# Substitutions in a minibinder against Brassica ENY2

The target is the transcription and mRNA export factor ENY2 from Brassica.

Target sequence: MVLVESGEKENLMELVRDRLVESGWKDEMRIACREHVKKKGRKDVTVDELIRVITPKGRASVPDAVKEELLNRIQKFIQSAAL

Starting minibinder: DEEEEEEIEELKEEARELKEDLEEEMREALKKLRRAERRFKRRERRDEDDDDDDDDDLADKVMDYLLVAFAYELFFRAVKKLRKIRQRRKRRRR

Here is the predicted structure of the unmutated complex.
Amino acid sequence: MVLVESGEKENLMELVRDRLVESGWKDEMRIACREHVKKKGRKDVTVDELIRVITPKGRASVPDAVKEELLNRIQKFIQSAAL
Amino acid sequence: DEEEEEEIEELKEEARELKEDLEEEMREALKKLRRAERRFKRRERRDEDDDDDDDDDLADKVMDYLLVAFAYELFFRAVKKLRKIRQRRKRRRR
Repeated sequence: MVLVESGEKENLMELVRDRLVESGWKDEMRIACREHVKKKGRKDVTVDELIRVITPKGRASVPDAVKEELLNRIQKFIQSAAL
Repeated sequence: DEEEEEEIEELKEEARELKEDLEEEMREALKKLRRAERRFKRRERRDEDDDDDDDDDLADKVMDYLLVAFAYELFFRAVKKLRKIRQRRKRRRR
């Protein structure tokens, strides 16, 4: 498939990252992450626990507009590749 | 329309193969994150030099990792959703 060779995967990944940063999602999750470290204690916290705790919060906070934009971009790419 | 459906099925298979390669990339990123955790835990008290601010770096590093992981998750979910949208449009009950 042309998606990887065309660089469109890299463009789409950059788009998603930029939209998540612009929306405040990254900052919100960073705050939640720091709060968990403070609550648990520096000596007791692990990366695996942070990921486990933050992942459901992050998943719930992804703006629908980001998901819709990504879907539209992939669909447009498929339509152009079907020429 | 049949060409679009075929392209979506090929994209799904490509995404599946790509996911395996990306899992190894993410595994390497996680190893780096665990090394940062060990450094963070060794700095148990106040820092002597302010230029070395490791206390806040762990959260930033976790978020850098999660940002990438979420971008991949959203990508794969979008591909799956396109397949479901195609299946709904093919159901012409009327």

All structures and outcomes below came from computational prediction, and none was measured.

## Round 1: F70I

F70, on the binder's second helix, lay against the target's W25, T55, G58, R59 and V62. In the F70I variant, the predicted interaction with the target was weakened, so the starting design remained the incumbent. Isoleucine still met W25, G58 and V62 but lost T55 and R59. The shorter, branched side chain probably could not span the pocket as the ring had.

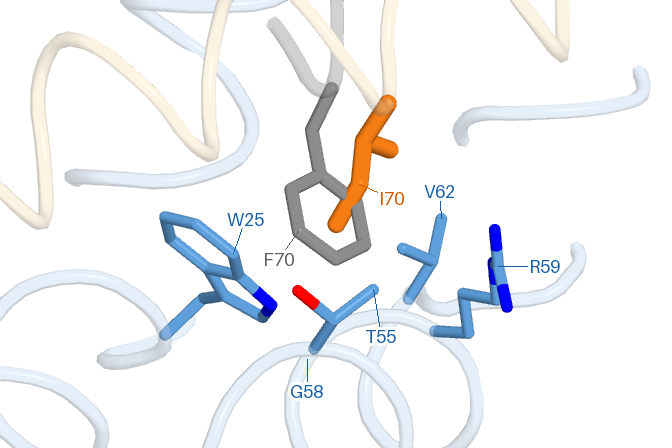
Binder F70I beside target W25, T55, G58, R59 and V62, with the old side chain gray, the new one orange and target residues blue. Only one of the repeated predictions is pictured each time, with dashes for its possible hydrogen bonds; the text goes by what most predictions agree on, which may be fewer bonds.

## Round 2: D64T

The binder's D64, on the second helix, formed a salt bridge with the target's K26. Given D64T, the model expected diminished binding, and the substitution was dropped. Threonine found no lasting partner on the target. It carries no charge, so losing the attraction to the lysine was the likely cost.

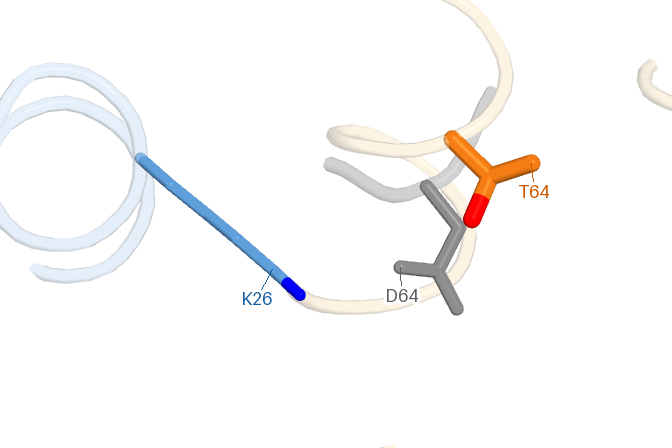
Binder D64T beside target K26.

## Round 3: L18F, L67I, L74I and R77W

On the binder's first helix, L18 touched the target's V4 and K9. On the second, L67 met target R17, L20, W25 and K26, L74 met target V62 and K67, and R77 sat near the like-charged target R59. Benchmarked against the incumbent, this variant ranked lower for predicted binding and was set aside.

F18 kept only K9, I67 kept only R17 and W25, I74 traded V62 for target L70, and W77 reached target K67 and L71. The binder's D64 also lost its salt bridge. These losses may have outweighed removing the repulsion, but no single substitution could be blamed.

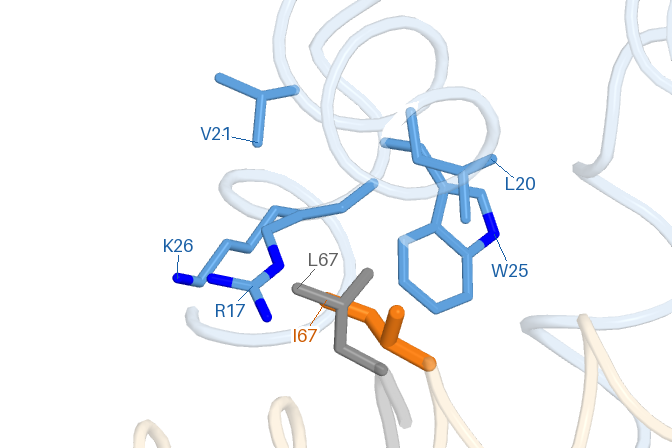
Binder L67I beside target R17, L20, V21, W25 and K26.

## Round 4: E3F, E4V, F40M and F70N

Near the binder's N-terminus, E3 and E4 only grazed the target's A82 and Q79, respectively. F40, at the end of the first helix, touched target V37 and R42, with a backbone hydrogen bond to the latter, while F70 filled the pocket by target W25. Swapped into the incumbent, these changes severely impaired predicted binding and were discarded.

The binder shifted on the target. F3 and V4 made no stable contacts, M40 merely rested against R42, and N70 hardly reached the pocket walls. A small polar residue in that largely nonpolar site was a plausible cause, though it was not tested alone.

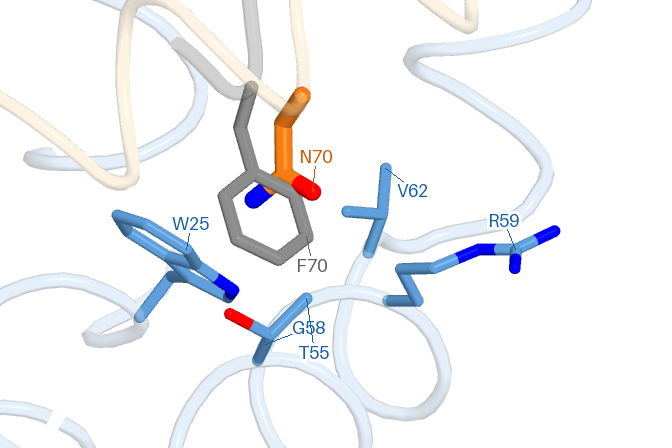
Binder F70N beside target W25, T55, G58, R59 and V62.

## Round 5: F40Y

The binder's F40 lay between the target's V37 and loop residue R42. Set against the incumbent, the F40Y variant was predicted to bind better and became the new incumbent. Tyrosine kept the contact and backbone hydrogen bond with R42 but left V37, while the binder's V62 gained target V47. A more polar ring may suit this charged loop, although the contacts did not clearly explain the gain.

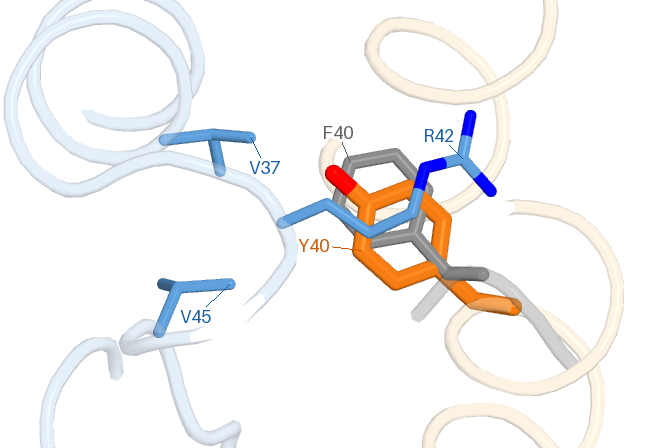
Binder F40Y beside target V37, R42 and V45.

## Round 6: E14F

E14, on the binder's first helix, touched the target's M1 and L3 and hydrogen-bonded to the backbone of target V2 and L3. In the E14F variant, the modelled interaction was essentially preserved, and the incumbent stayed. Phenylalanine lay against target L3, V4 and K9, so new nonpolar contact apparently offset the lost hydrogen bonds.

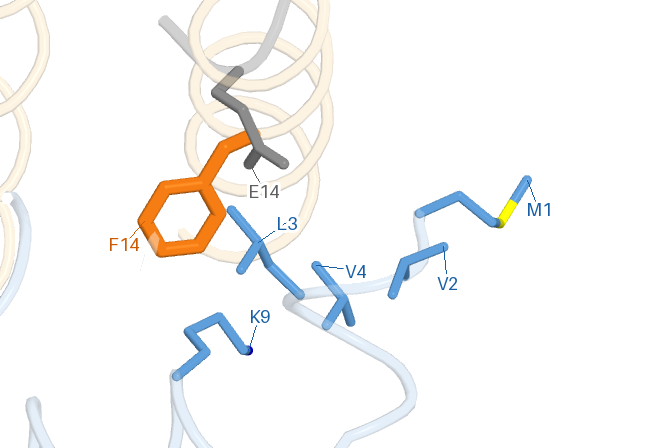
Binder E14F beside target M1, V2, L3, V4 and K9.

## Round 7: E44M

E44, in the loop between the binder's helices, had no persistent partner in the incumbent. Given E44M, the model expected poorer binding, so glutamate was kept. Methionine reached the target's R42, but the binder's Y40 lost its hydrogen bond to that arginine, and a salt bridge to it moved from binder D54 to D52. The new contact may have come at the price of disturbing its neighbours.

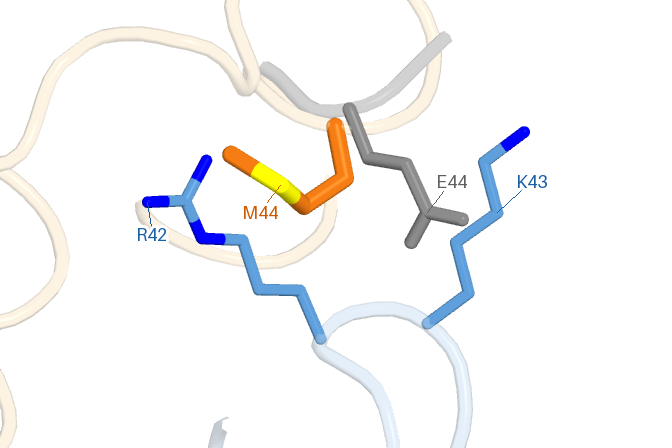
Binder E44M beside target R42 and K43.

## Round 8: E14L, Y40F, M63V and L67E

The binder's E14 held the target's N-terminus, and Y40 held target R42. Midway along the second helix, M63 touched target W25, K26, M29 and R30, and L67 touched target R17, L20, W25 and K26. This variant ranked below the incumbent for predicted binding and was not kept.

L14 met target I78 instead, F40 added target V37 and V45, and V63 retained the methionine's partners. E67 formed salt bridges with R17 and K26 but left L20 and W25. Undoing F40Y probably contributed, and the new salt bridges did not rescue the combination.

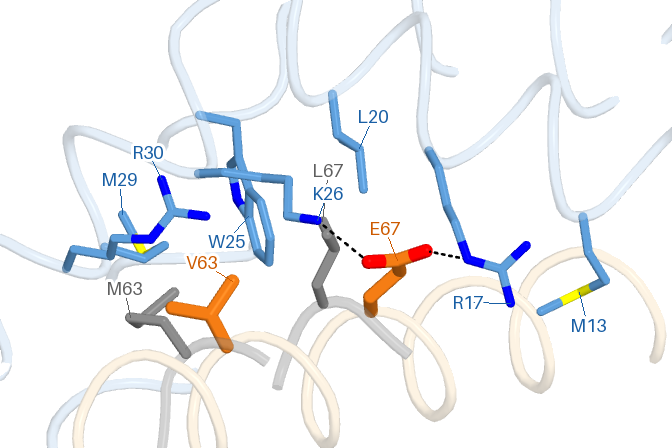
Binder M63V and L67E beside target M13, R17, L20, W25, K26, M29 and R30.

## Round 9: R34E

The binder's R34, on the first helix, formed a salt bridge with the target's D48. Placed in the incumbent, R34E sharply impaired predicted binding and was rejected. Glutamate only brushed target V47. Reversing the charge removed the bridge and put an acid near another acid, which probably explained the size of the loss.

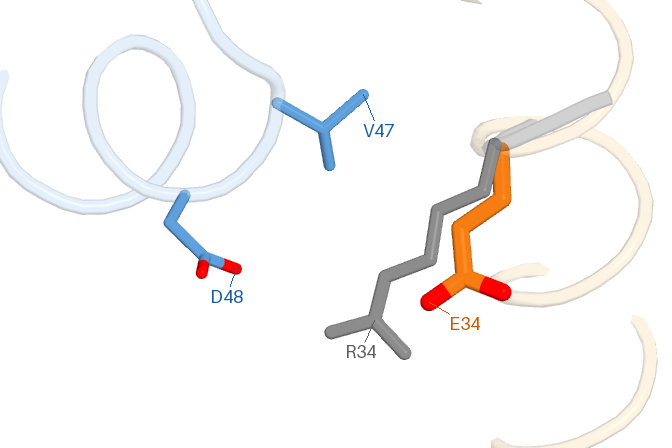
Binder R34E beside target V47 and D48.

## Round 10: V62A

The binder's V62, on the second helix, nestled among the target's C33, V47 and L50. Compared with the incumbent, V62A showed far inferior predicted binding, so valine stayed. Alanine reached only L50. Removing two methyl groups likely left a gap in a snug hydrophobic patch.

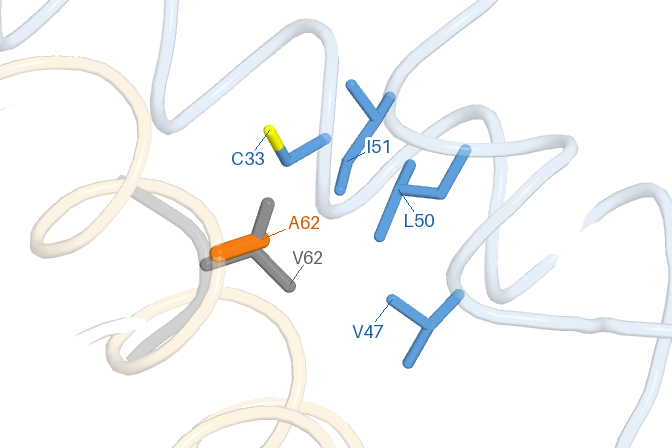
Binder V62A beside target C33, V47, L50 and I51.

## Round 11: E14L, L22Y, D56E and L67Q

On the binder's first helix, E14 held the target's N-terminus and L22 had no regular partner. On the second, D56 formed a salt bridge with target R34, and L67 lay against target R17, L20, W25 and K26. In this variant, the predicted interaction was strengthened, and all four substitutions passed into the new incumbent.

L14 touched target L3 and K9, Y22 remained unengaged, and E56 kept the salt bridge. Q67 hydrogen-bonded to K26 and the backbone of R17, while the binder's E25 gained a salt bridge to R17. A neutral amide, able to donate and accept hydrogen bonds, may suit this site, but the credit belonged to the set.

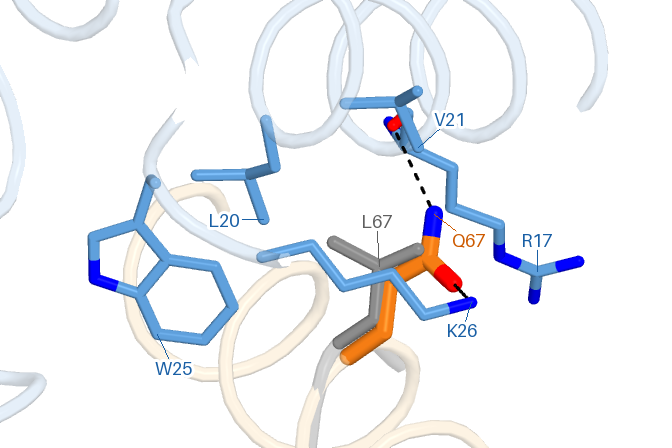
Binder L67Q beside target R17, L20, V21, W25 and K26.

## Round 12: E10D, L14H, V62L and F75Q

On the binder's first helix, E10 touched target M1 and I78, and L14 touched target L3 and K9. On the second, V62 met target C33 and L50, and F75 sat among target K9, L12, M13 and I74. Given these substitutions, the model expected diminished binding, and the incumbent stood.

D10 scarcely reached I78, H14 lost its partners, and L62 kept those of valine. Q75 gave up the ring's contacts and met only target L70. Lost hydrophobic contact was a likely cause, though its share at each position was unresolved.

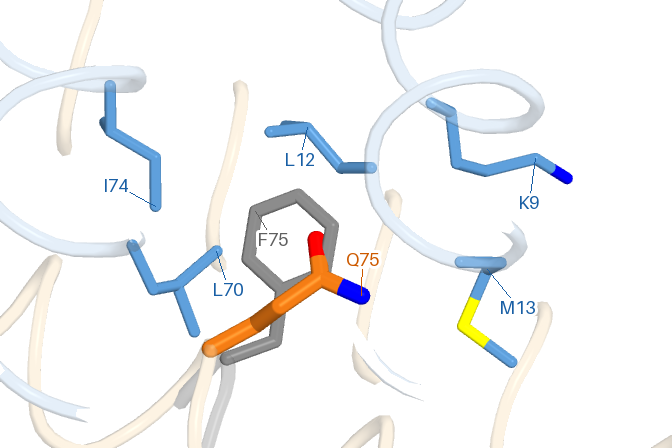
Binder F75Q beside target K9, L12, M13, L70 and I74.

## Round 13: F70V

The binder's F70 still spanned the target's W25, T55, G58, R59 and V62. Benchmarked against the incumbent, F70V ranked lower for predicted binding and was dropped. Valine retained only W25. Like isoleucine, it is hydrophobic but branches close to the backbone, suggesting that this pocket also required reach.

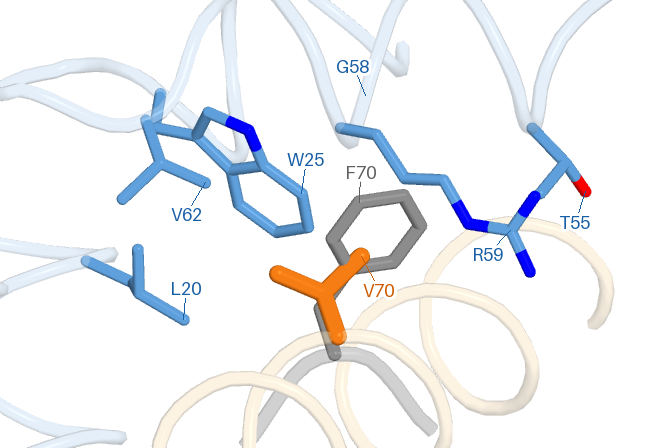
Binder F70V beside target L20, W25, T55, G58, R59 and V62.

## Round 14: E48A

E48, at the start of the binder's second helix, made no sustained contact with the target. Swapped into the incumbent, E48A did not appreciably alter predicted binding and was not adopted. Alanine was equally uninvolved, as expected for a position outside the interface. The binder's R43 lost a backbone hydrogen bond to target R42 without evident cost.

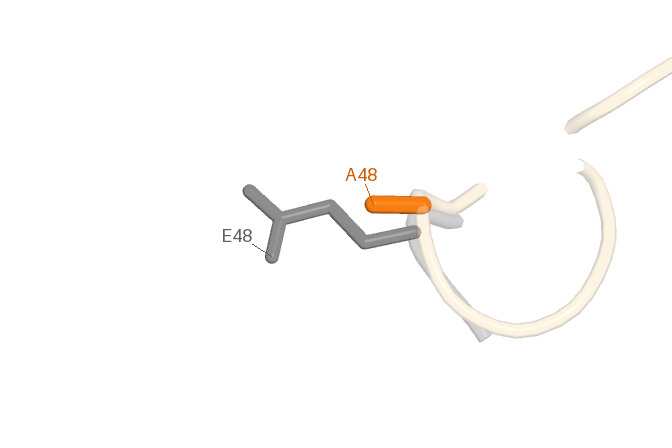
Binder E48A, with no target residue close enough to be drawn.

## Round 15: D60E

The binder's D60, on the second helix, formed a salt bridge with the target's R30. Set against the incumbent, D60E was about equal in predicted binding, so aspartate stayed. Glutamate lay along R30 without the bridge. Keeping a negative charge nearby and adding side-chain contact may have compensated.

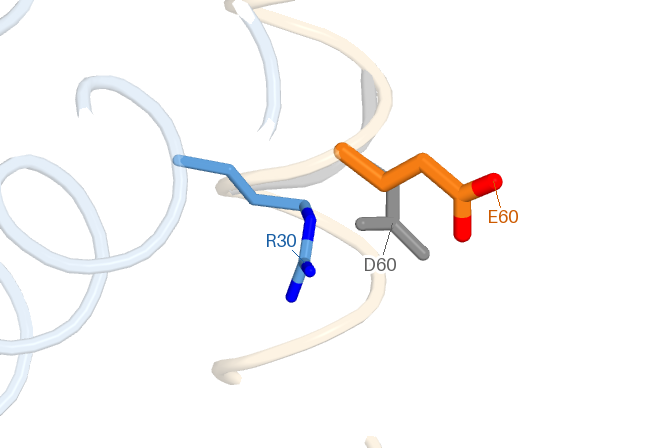
Binder D60E beside target R30.

## Round 16: F70M

The binder's F70 occupied the pocket running from the target's W25 to T55, G58, R59 and V62. In the F70M variant, the predicted interaction was roughly preserved, and the incumbent was retained. Methionine kept W25, R59 and V62 and added target L20. Its long, flexible side chain apparently reached where isoleucine and valine could not, so an aromatic ring seemed dispensable.

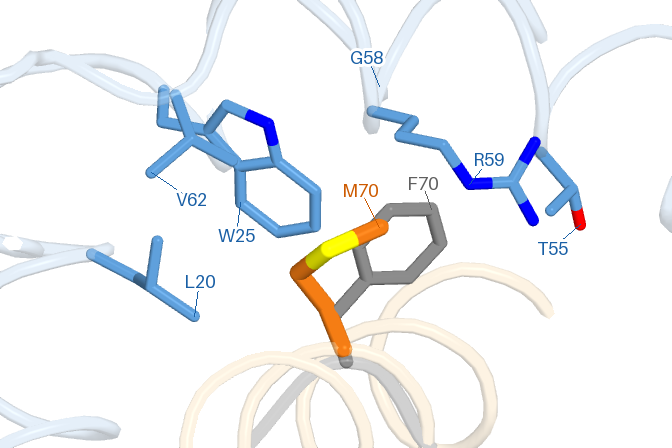
Binder F70M beside target L20, W25, T55, G58, R59 and V62.

## Round 17: L33I

L33, on the binder's first helix, rested against the target's V47. Given L33I, the model expected weaker binding, and leucine was kept. Isoleucine still touched V47, so the local contacts did not explain the loss. Its different branching may have nudged the helices, since binder M63 lost target K26 and binder F70 lost target V62.

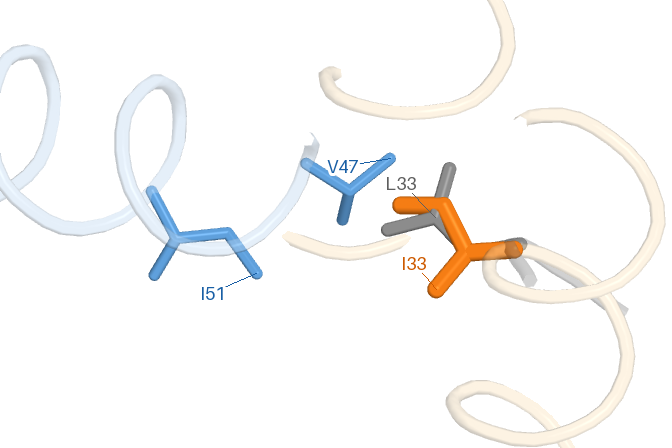
Binder L33I beside target V47 and I51.

## The final design

The best design was the incumbent from round 11, carrying E14L, L22Y, F40Y, D56E and L67Q. Its predicted binding was far better than that of the starting design, and its interface was modelled with confidence.

Final minibinder: DEEEEEEIEELKELARELKEDYEEEMREALKKLRRAERRYKRRERRDEDDDDDDDEDLADKVMDYLQVAFAYELFFRAVKKLRKIRQRRKRRRR

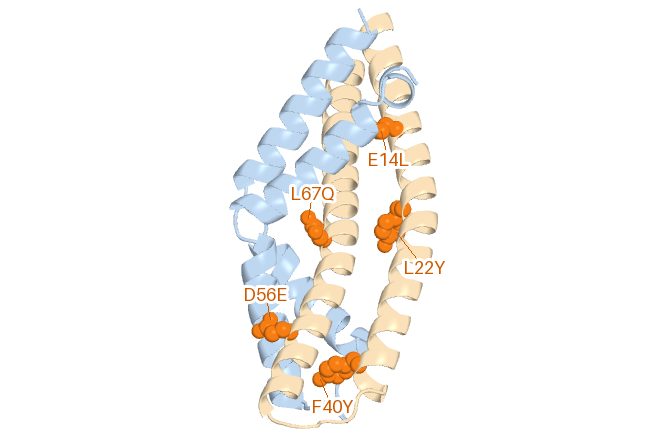
The final complex, with the target pale blue, the binder pale orange and side chains that differ from the start as orange spheres.

## What the predictions favored

The predictions favored well-fitted hydrophobic side chains along the binder's second helix. Position 70 needed a long nonpolar residue, phenylalanine or methionine, in the pocket by target W25, and position 62 needed more bulk than alanine against target C33 and L50. F75, beside target L12, M13 and I74, also looked worth keeping, though it was changed only in combination. On the first helix, leucine was preferred to isoleucine at 33, and tyrosine to phenylalanine at 40.

Around this core, the model favored complementary charges: binder R34 facing target D48, and binder D64 facing target K26. Either acid served at binder position 60, opposite target R30. L14, Y22, E56 and Q67 were supported only as a group, with Q67 supplying hydrogen bonds to target R17 and K26.

The changes to avoid were short or branched replacements at binder position 70, shrinking 62, reversing the charge at 34, removing it at 64, and placing methionine in the loop at 44.